Designing a minibinder against a Klebsiella winged helix-turn-helix domain

The residue that stands out at this site is a tyrosine on one of the target's strands, offering both an aromatic face and hydrogen-bonding groups beside a patch of leucines, isoleucine and valine. The target is a winged helix-turn-helix domain-containing protein from Klebsiella. All structures and binding effects here are calculated predictions that would still need checking at the bench.

Target sequence: MTDSLKKAYAYSIGREVLYQTSGCLLLNIQRVGESSPKVCSLKLRKTMSELFLYLLENATTRVVSDEELLTQVWDKNGLKGTPHRLWEVMKDLKRKISELGVDEEFILRINSHGYLIKDGFVLPLYHIG

Starting binder, 63 residues: NRFEFDEKFAPKTEEEAREMLEGLIRLAEFYEKAGGDPEVLAAIRAFIEYIRSLIERFRRENQ

The binder has a short strand and two helices. Its strand pairs with the target's backbone at P37 and V39. Its first helix runs across target L25, Q20, L18 and that tyrosine, Y9, while its second covers target L27 and I29. Each design is built on the current lead and compared with it, beginning with this sequence.

Binder L27→E ranks worse. The leucine rests against target Y9 and Q20, and with glutamate the complex cannot be placed reliably. A likely reason is the cost of putting a charge where a hydrocarbon side chain is sheltered.

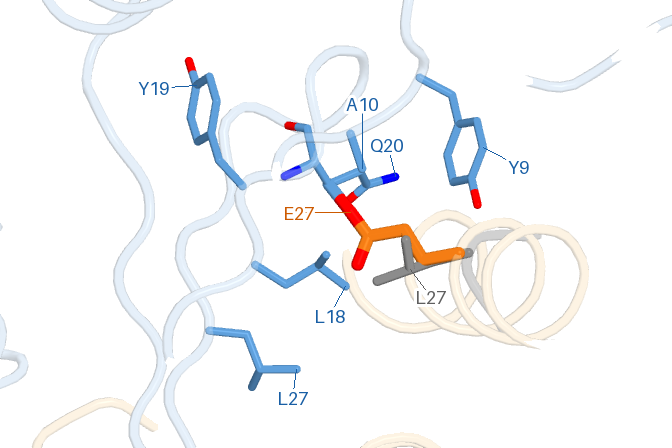
Binder L27→E near target Y9, L18 and Q20, with the old side chain gray, the new one orange and target residues blue. These views use one predicted model apiece and draw its polar contacts as dashes; the text follows the consensus of the predictions, so the two can differ.

Binder L27→W also ranks worse, with no dependable binding geometry. Tryptophan is hydrophobic, but its rigid double ring may not suit the space that leucine occupies beside target Y9 and Q20.

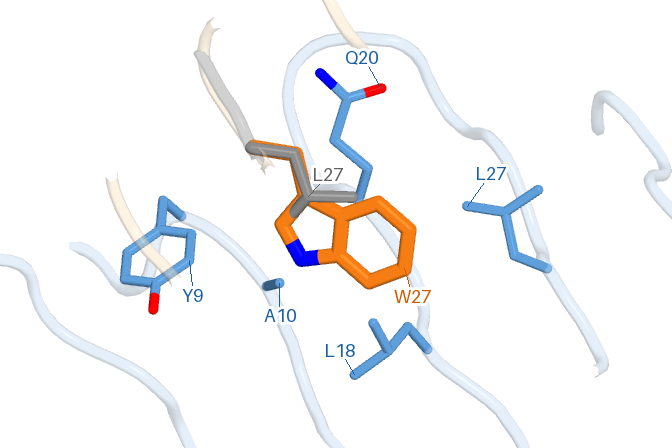
Binder L27→W laid onto the earlier pose, near target Y9, L18 and Q20.

Together, binder E4→Y and F9→Y are predicted to be damaging. In the current lead, E4 pairs through its backbone with target P37 and V39 and touches K38, while F9 lies against target S41. The variant's placement is uncertain, and neither tyrosine can be blamed individually.

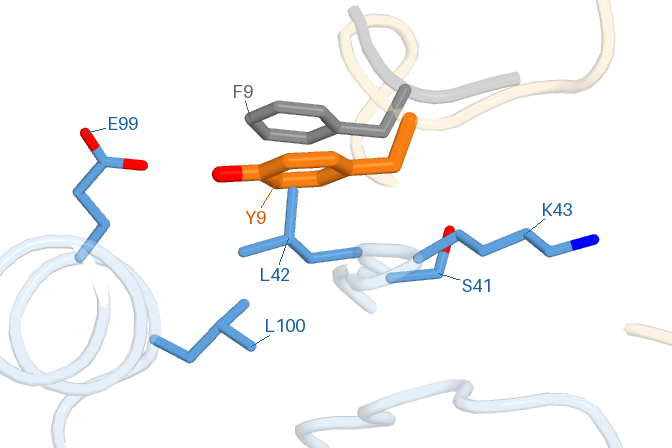
Binder F9→Y laid onto the earlier pose, near target S41, E99 and L100.

With binder F5→L, the design ranks worse. The phenylalanine covers target V39 beside the paired strands, and the leucine version yields no trustworthy pose. Perhaps the smaller side chain covers that valine less well.

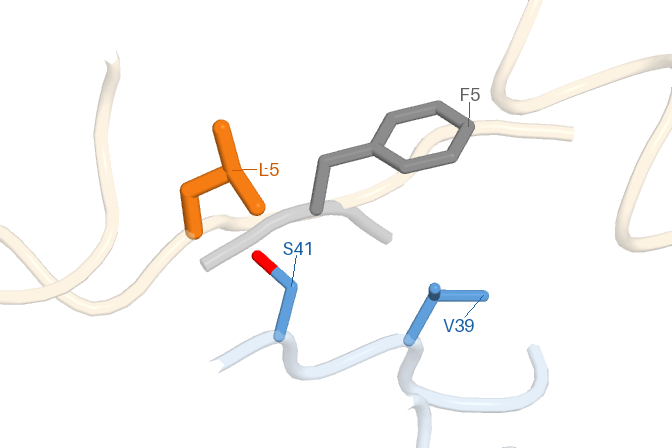
Binder F5→L laid onto the earlier pose, beside target V39 and S41.

The binder pair F9→L and E19→W ranks worse. It replaces the ring next to target S41 and removes an acid that grazes target K43. Either loss could matter, but the model is too uncertain to show new contacts.

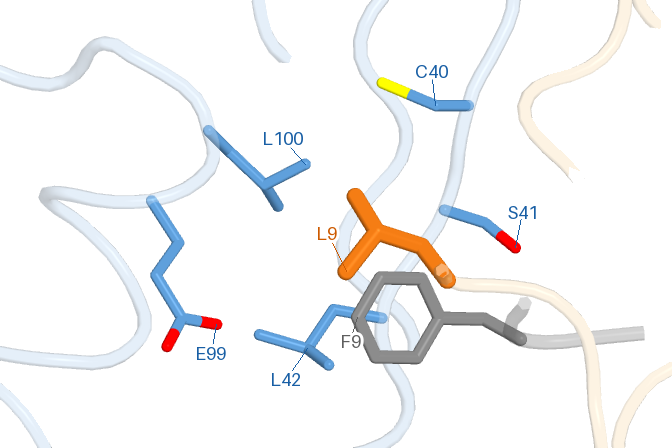
Binder F9→L near target C40, S41, E99 and L100.

Combining binder F30→L, A43→E and F47→Y is predicted to be damaging. Originally, F30 contacts target Y9 and H127, A43 meets target I29, and F47 lies over target L27, V39 and S41. The variant has no reliable pose. A charge facing isoleucine is a plausible problem, though the mutations cannot be separated here, and the starting sequence remains the current lead.

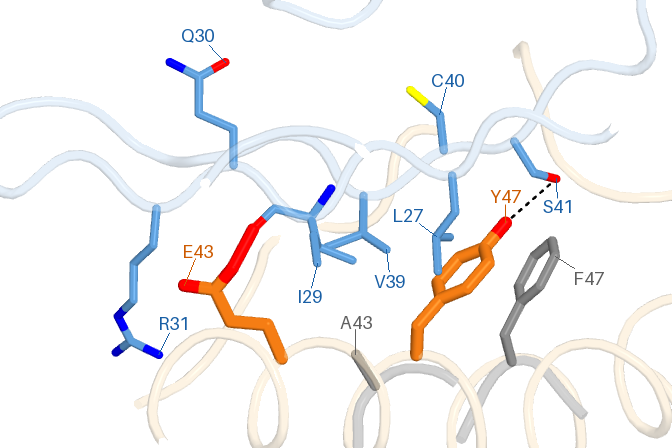
Binder F47→Y and A43→E near target L27, I29, V39 and S41.

Binder E4→T with A43→G ranks better and becomes the current lead. Threonine keeps the backbone hydrogen bonds to target P37 and V39 but loses the touch on K38. Glycine only brushes target I29 and V39, and binder L27 slips away from target Q20. These contacts do not explain the gain, although threonine's preference for strands might contribute.

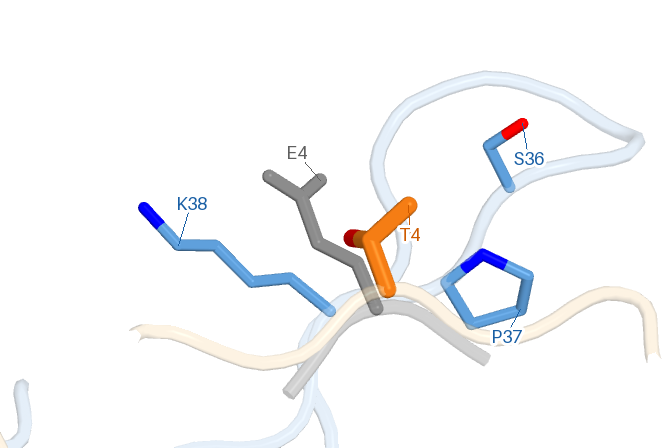
Binder E4→T beside target S36, P37 and K38.

Binder G23→N is predicted to be advantageous and is carried forward. The backbone hydrogen bond involving target Q20 survives, and the new side chain reaches the target's own G23. Asparagine probably fills a little empty space at this polar spot, and it is also less flexible than glycine within a helix.

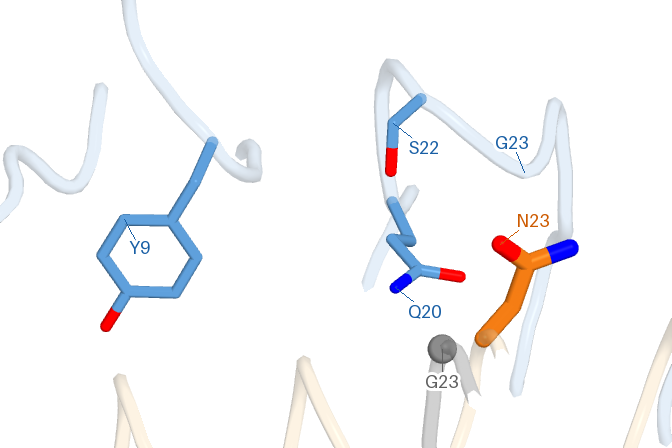
Binder G23→N near target Q20, S22 and G23.

Binder L27→F ranks far worse. In the current lead the leucine touches both target Y9 and Q20 again, whereas phenylalanine leaves the docking unresolved. As with tryptophan, an aromatic ring seems a poor match for this space.

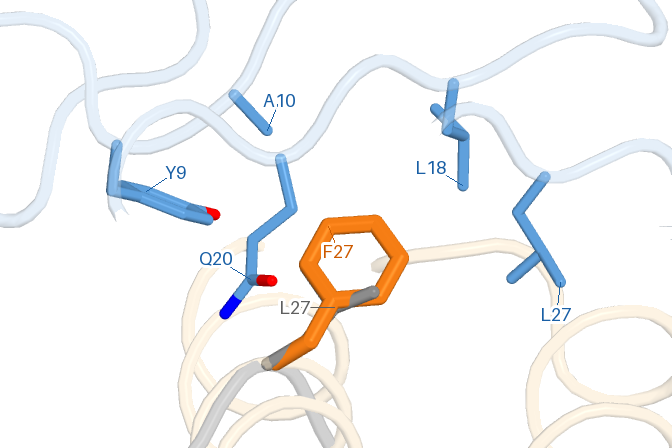
Binder L27→F near target Y9, A10, L18 and Q20.

On its own, binder F47→Y ranks far better, giving a new current lead. The ring keeps its contacts with target L27, V39 and S41, adds C40, and now hydrogen bonds to S41. Binder L24 also reaches target L27. Tyrosine appears well suited to a boundary where a hydrophobic patch meets a serine. The earlier triple mutant contained this same change, so its partners or its different background may have hidden the benefit.

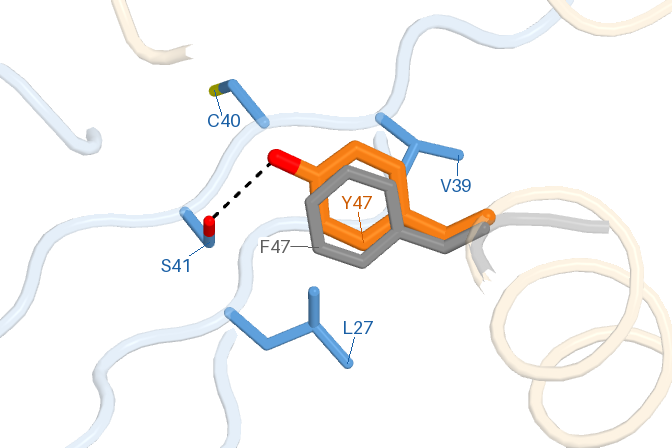
Binder F47→Y with target L27, V39, C40 and S41.

Binder L27→F, A34→I and V40→I together are predicted to be strongly damaging. The phenylalanine contacts target A10, L18 and Q20 but leaves Y9. Position 34 moves from target I128 to L125, and I40 meets target I29 more fully than valine does. Binder F30 gains target L125 and Y126, while binder Y31 loses L125. Given its result alone, F27 is the main suspect.

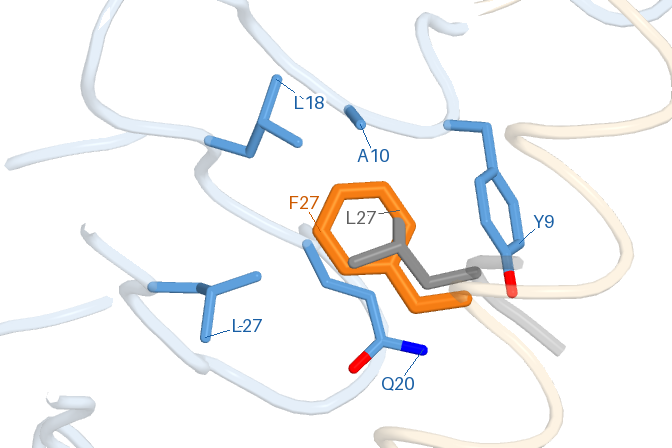
Binder L27→F in the triple mutant, near target Y9, A10, L18 and Q20.

Taking just binder L27→F and V40→I, the design ranks worse. I40 again sits against target I29, and F27 touches target Y9, A10, L18, Q20 and L27. That is a broader footprint than leucine's, so extra contact need not mean a better fit.

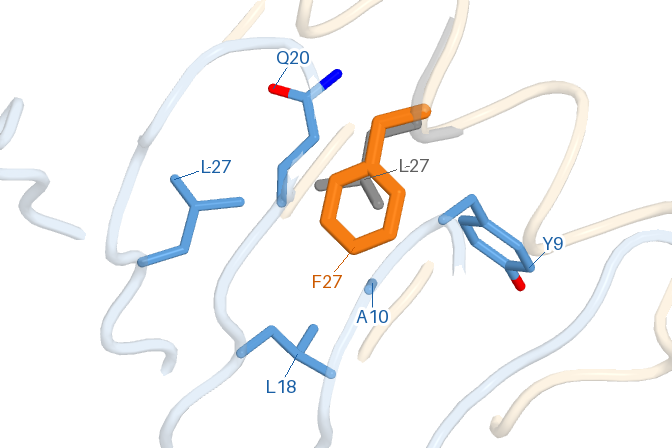
Binder L27→F in the design with V40→I, among target Y9, A10, L18, Q20 and L27.

The binder combination F9→M, L27→F and R57→K ranks far worse. By now binder F9 lies against target C40, E99 and L100, whereas methionine touches S41 and L100. F27 has the same broad footprint, and position 57 makes no lasting target contact in either form. Binder D6 gains a backbone bond to target V39, but binder L24 loses target L27, possibly because the ring disturbs the helix's seating.

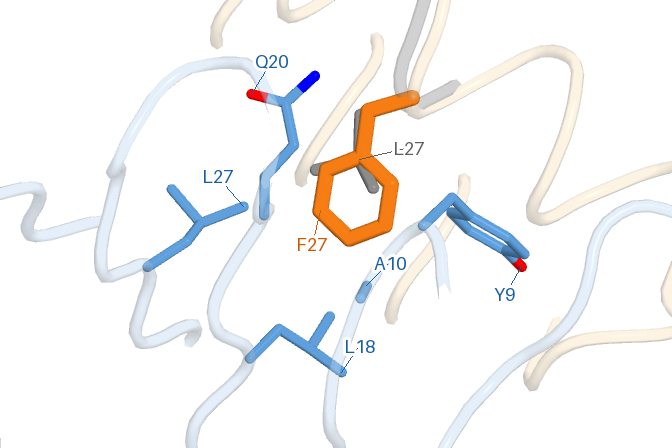
Binder L27→F in the design with F9→M and R57→K, near target Y9, L18 and Q20.

Binder R59→K is predicted to be tolerated, ranking about level, and is not kept. Neither side chain engages the target steadily, and the positive charge is preserved.

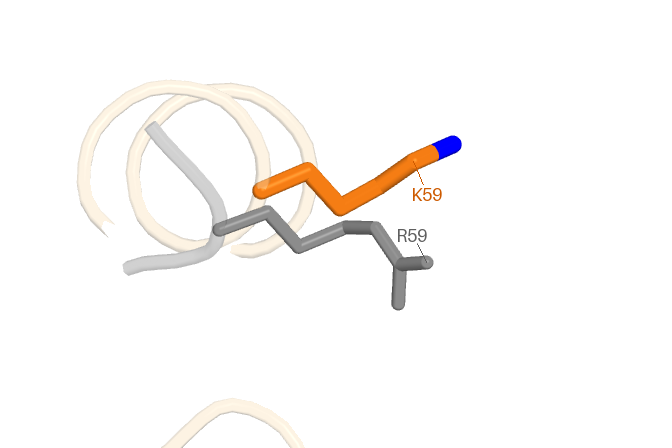
Binder R59→K, with no target residue close enough to draw.

Binder F9→M plus L27→F ranks far worse. Methionine retains only target E99 from the old loop contacts, F27 spreads over the same residues as before, and binder D6 again bonds to the backbone of target V39. Evidently the drop does not require R57→K.

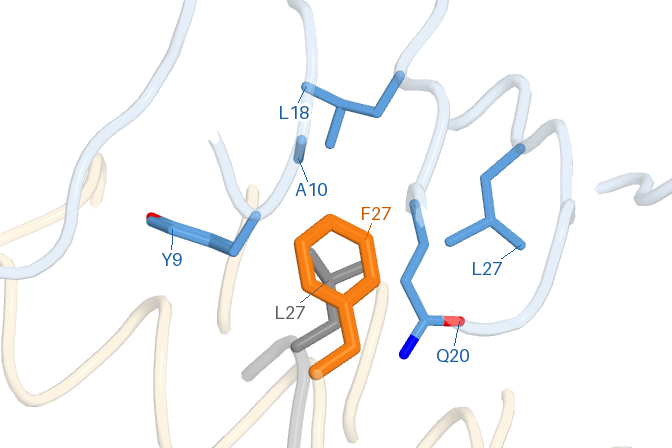
Binder L27→F in the design with F9→M, near target Y9, A10, L18 and Q20.

Binder R26→D, A34→I and V40→I rank better as a group and all enter the current lead. Where arginine only skims target Q20, aspartate lies against target Y9 and hydrogen bonds with it. Binder L27 trades its packing against Y9 for a backbone hydrogen bond. I34 spans target L125 and I128, and I40 settles against target I29. Binder F30 picks up target L125 and Y126 as binder Y31 releases L125. Both the polar bonds and the fuller hydrophobic cover could help. The two isoleucines also appear in a much poorer design containing F27, which adds to the suspicion of that ring.

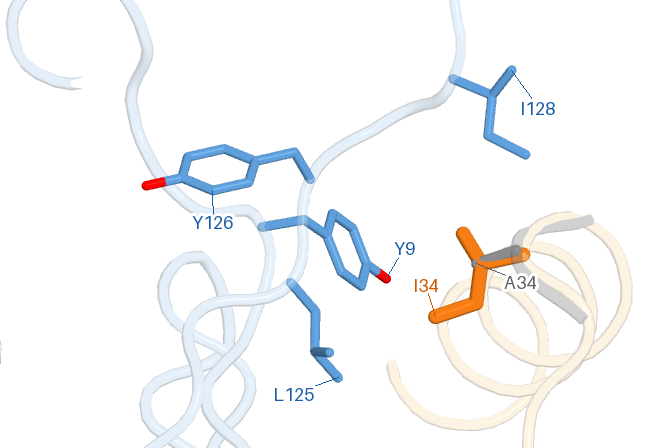
Binder A34→I near target L125, Y126 and I128.

Binder F9→M with E22→K ranks about the same and is not adopted. Methionine keeps the contacts with target C40, E99 and L100, and position 22 stays clear of the interface. Binder D6 gains target V39 and C40, while binder M20 shifts from target L25 to S41. Since methionine is tolerated here, the earlier drops involving it probably owe more to F27.

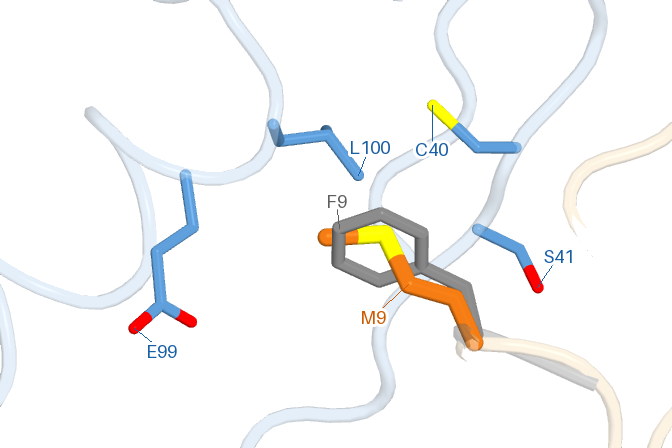
Binder F9→M beside target C40, S41, E99 and L100.

For binder F30→Y the ranking is essentially unchanged, so phenylalanine stays. The ring still touches target Y9, L125 and Y126, exchanges H127 for I128, and adds hydrogen bonds to the backbone of L125 and Y126. Binder E39 meets target R31, but binder D26 no longer leans on target Y9. The new bonds may simply repay the cost of taking these polar groups out of water.

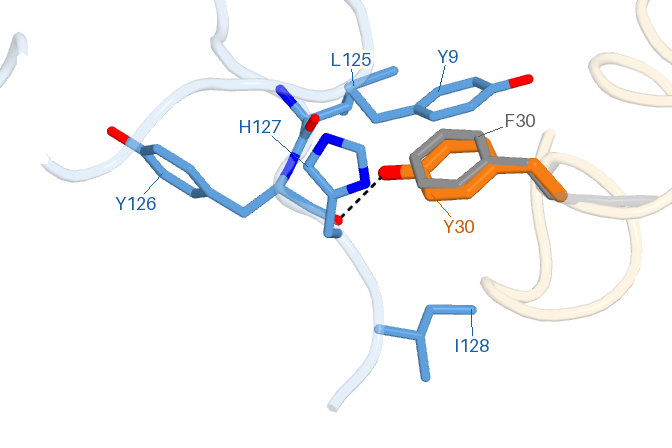
Binder F30→Y among target Y9, L125, Y126, H127 and I128.

Binder L24→I with F30→P is predicted to be severely damaging. Leucine covers target L25 and L27, but isoleucine hardly reaches L25. Proline keeps target Y9 and H127 while losing L125 and Y126. Binder D26 loses its side-chain hold on target Y9 and binder M20 leaves target L25, although binder L27 regains packing with target Y9 and Q20 and binder F9 reaches target L42. Proline disrupts helices and β-branched isoleucine has a different reach from leucine, so both may contribute.

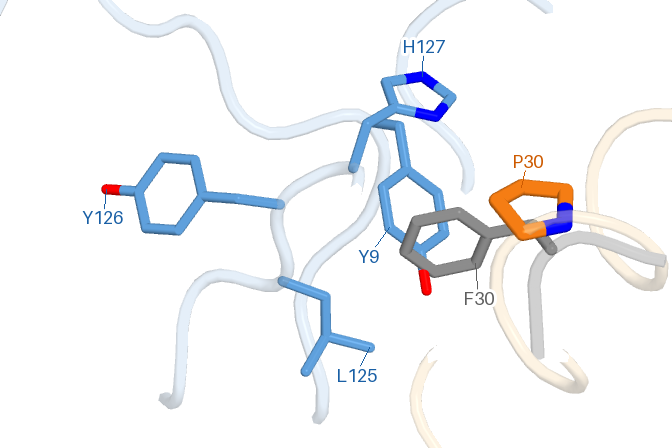
Binder F30→P near target Y9, L125, Y126 and H127.

The best design overall carries E4→T, G23→N, R26→D, A34→I, V40→I, A43→G and F47→Y. It ranks far better than the start, and its interface is modelled with confidence.

Final binder: NRFTFDEKFAPKTEEEAREMLENLIDLAEFYEKIGGDPEILAGIRAYIEYIRSLIERFRRENQ

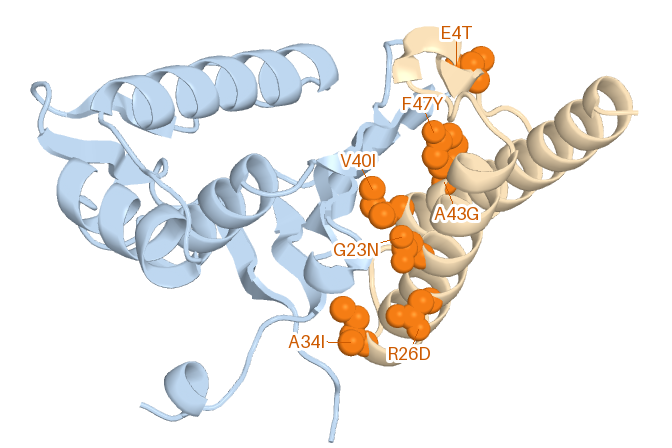
The final complex, with the target pale blue, the binder pale orange and side chains that differ from the start as orange spheres.

The predictions favor a binder strand paired with target P37 and V39, with threonine accepted at binder position 4 and phenylalanines at 3 and 5 covering the valine. They most clearly favor tyrosine at binder 47, lying over target L27 and V39 and hydrogen bonding to S41. In the final model, binder D6 and E19 also form salt bridges with target K38 and K43.

Along the first helix, the preferred binder has asparagine at 23 beside target Q20, leucine at 24 over target L25 and L27, leucine at 27, and phenylalanine or tyrosine at 30 between target Y9 and the stretch around Y126. Binder D26 against target Y9, I34 against target L125 and I128, and I40 against target I29 are supported as a set. Binder position 9 takes phenylalanine or, in one background, methionine.

The changes to avoid, on these predictions, are an aromatic ring or glutamate at binder 27, leucine at binder 5, and proline at binder 30 combined with isoleucine at 24. The swaps tried away from the interface show no sign of helping.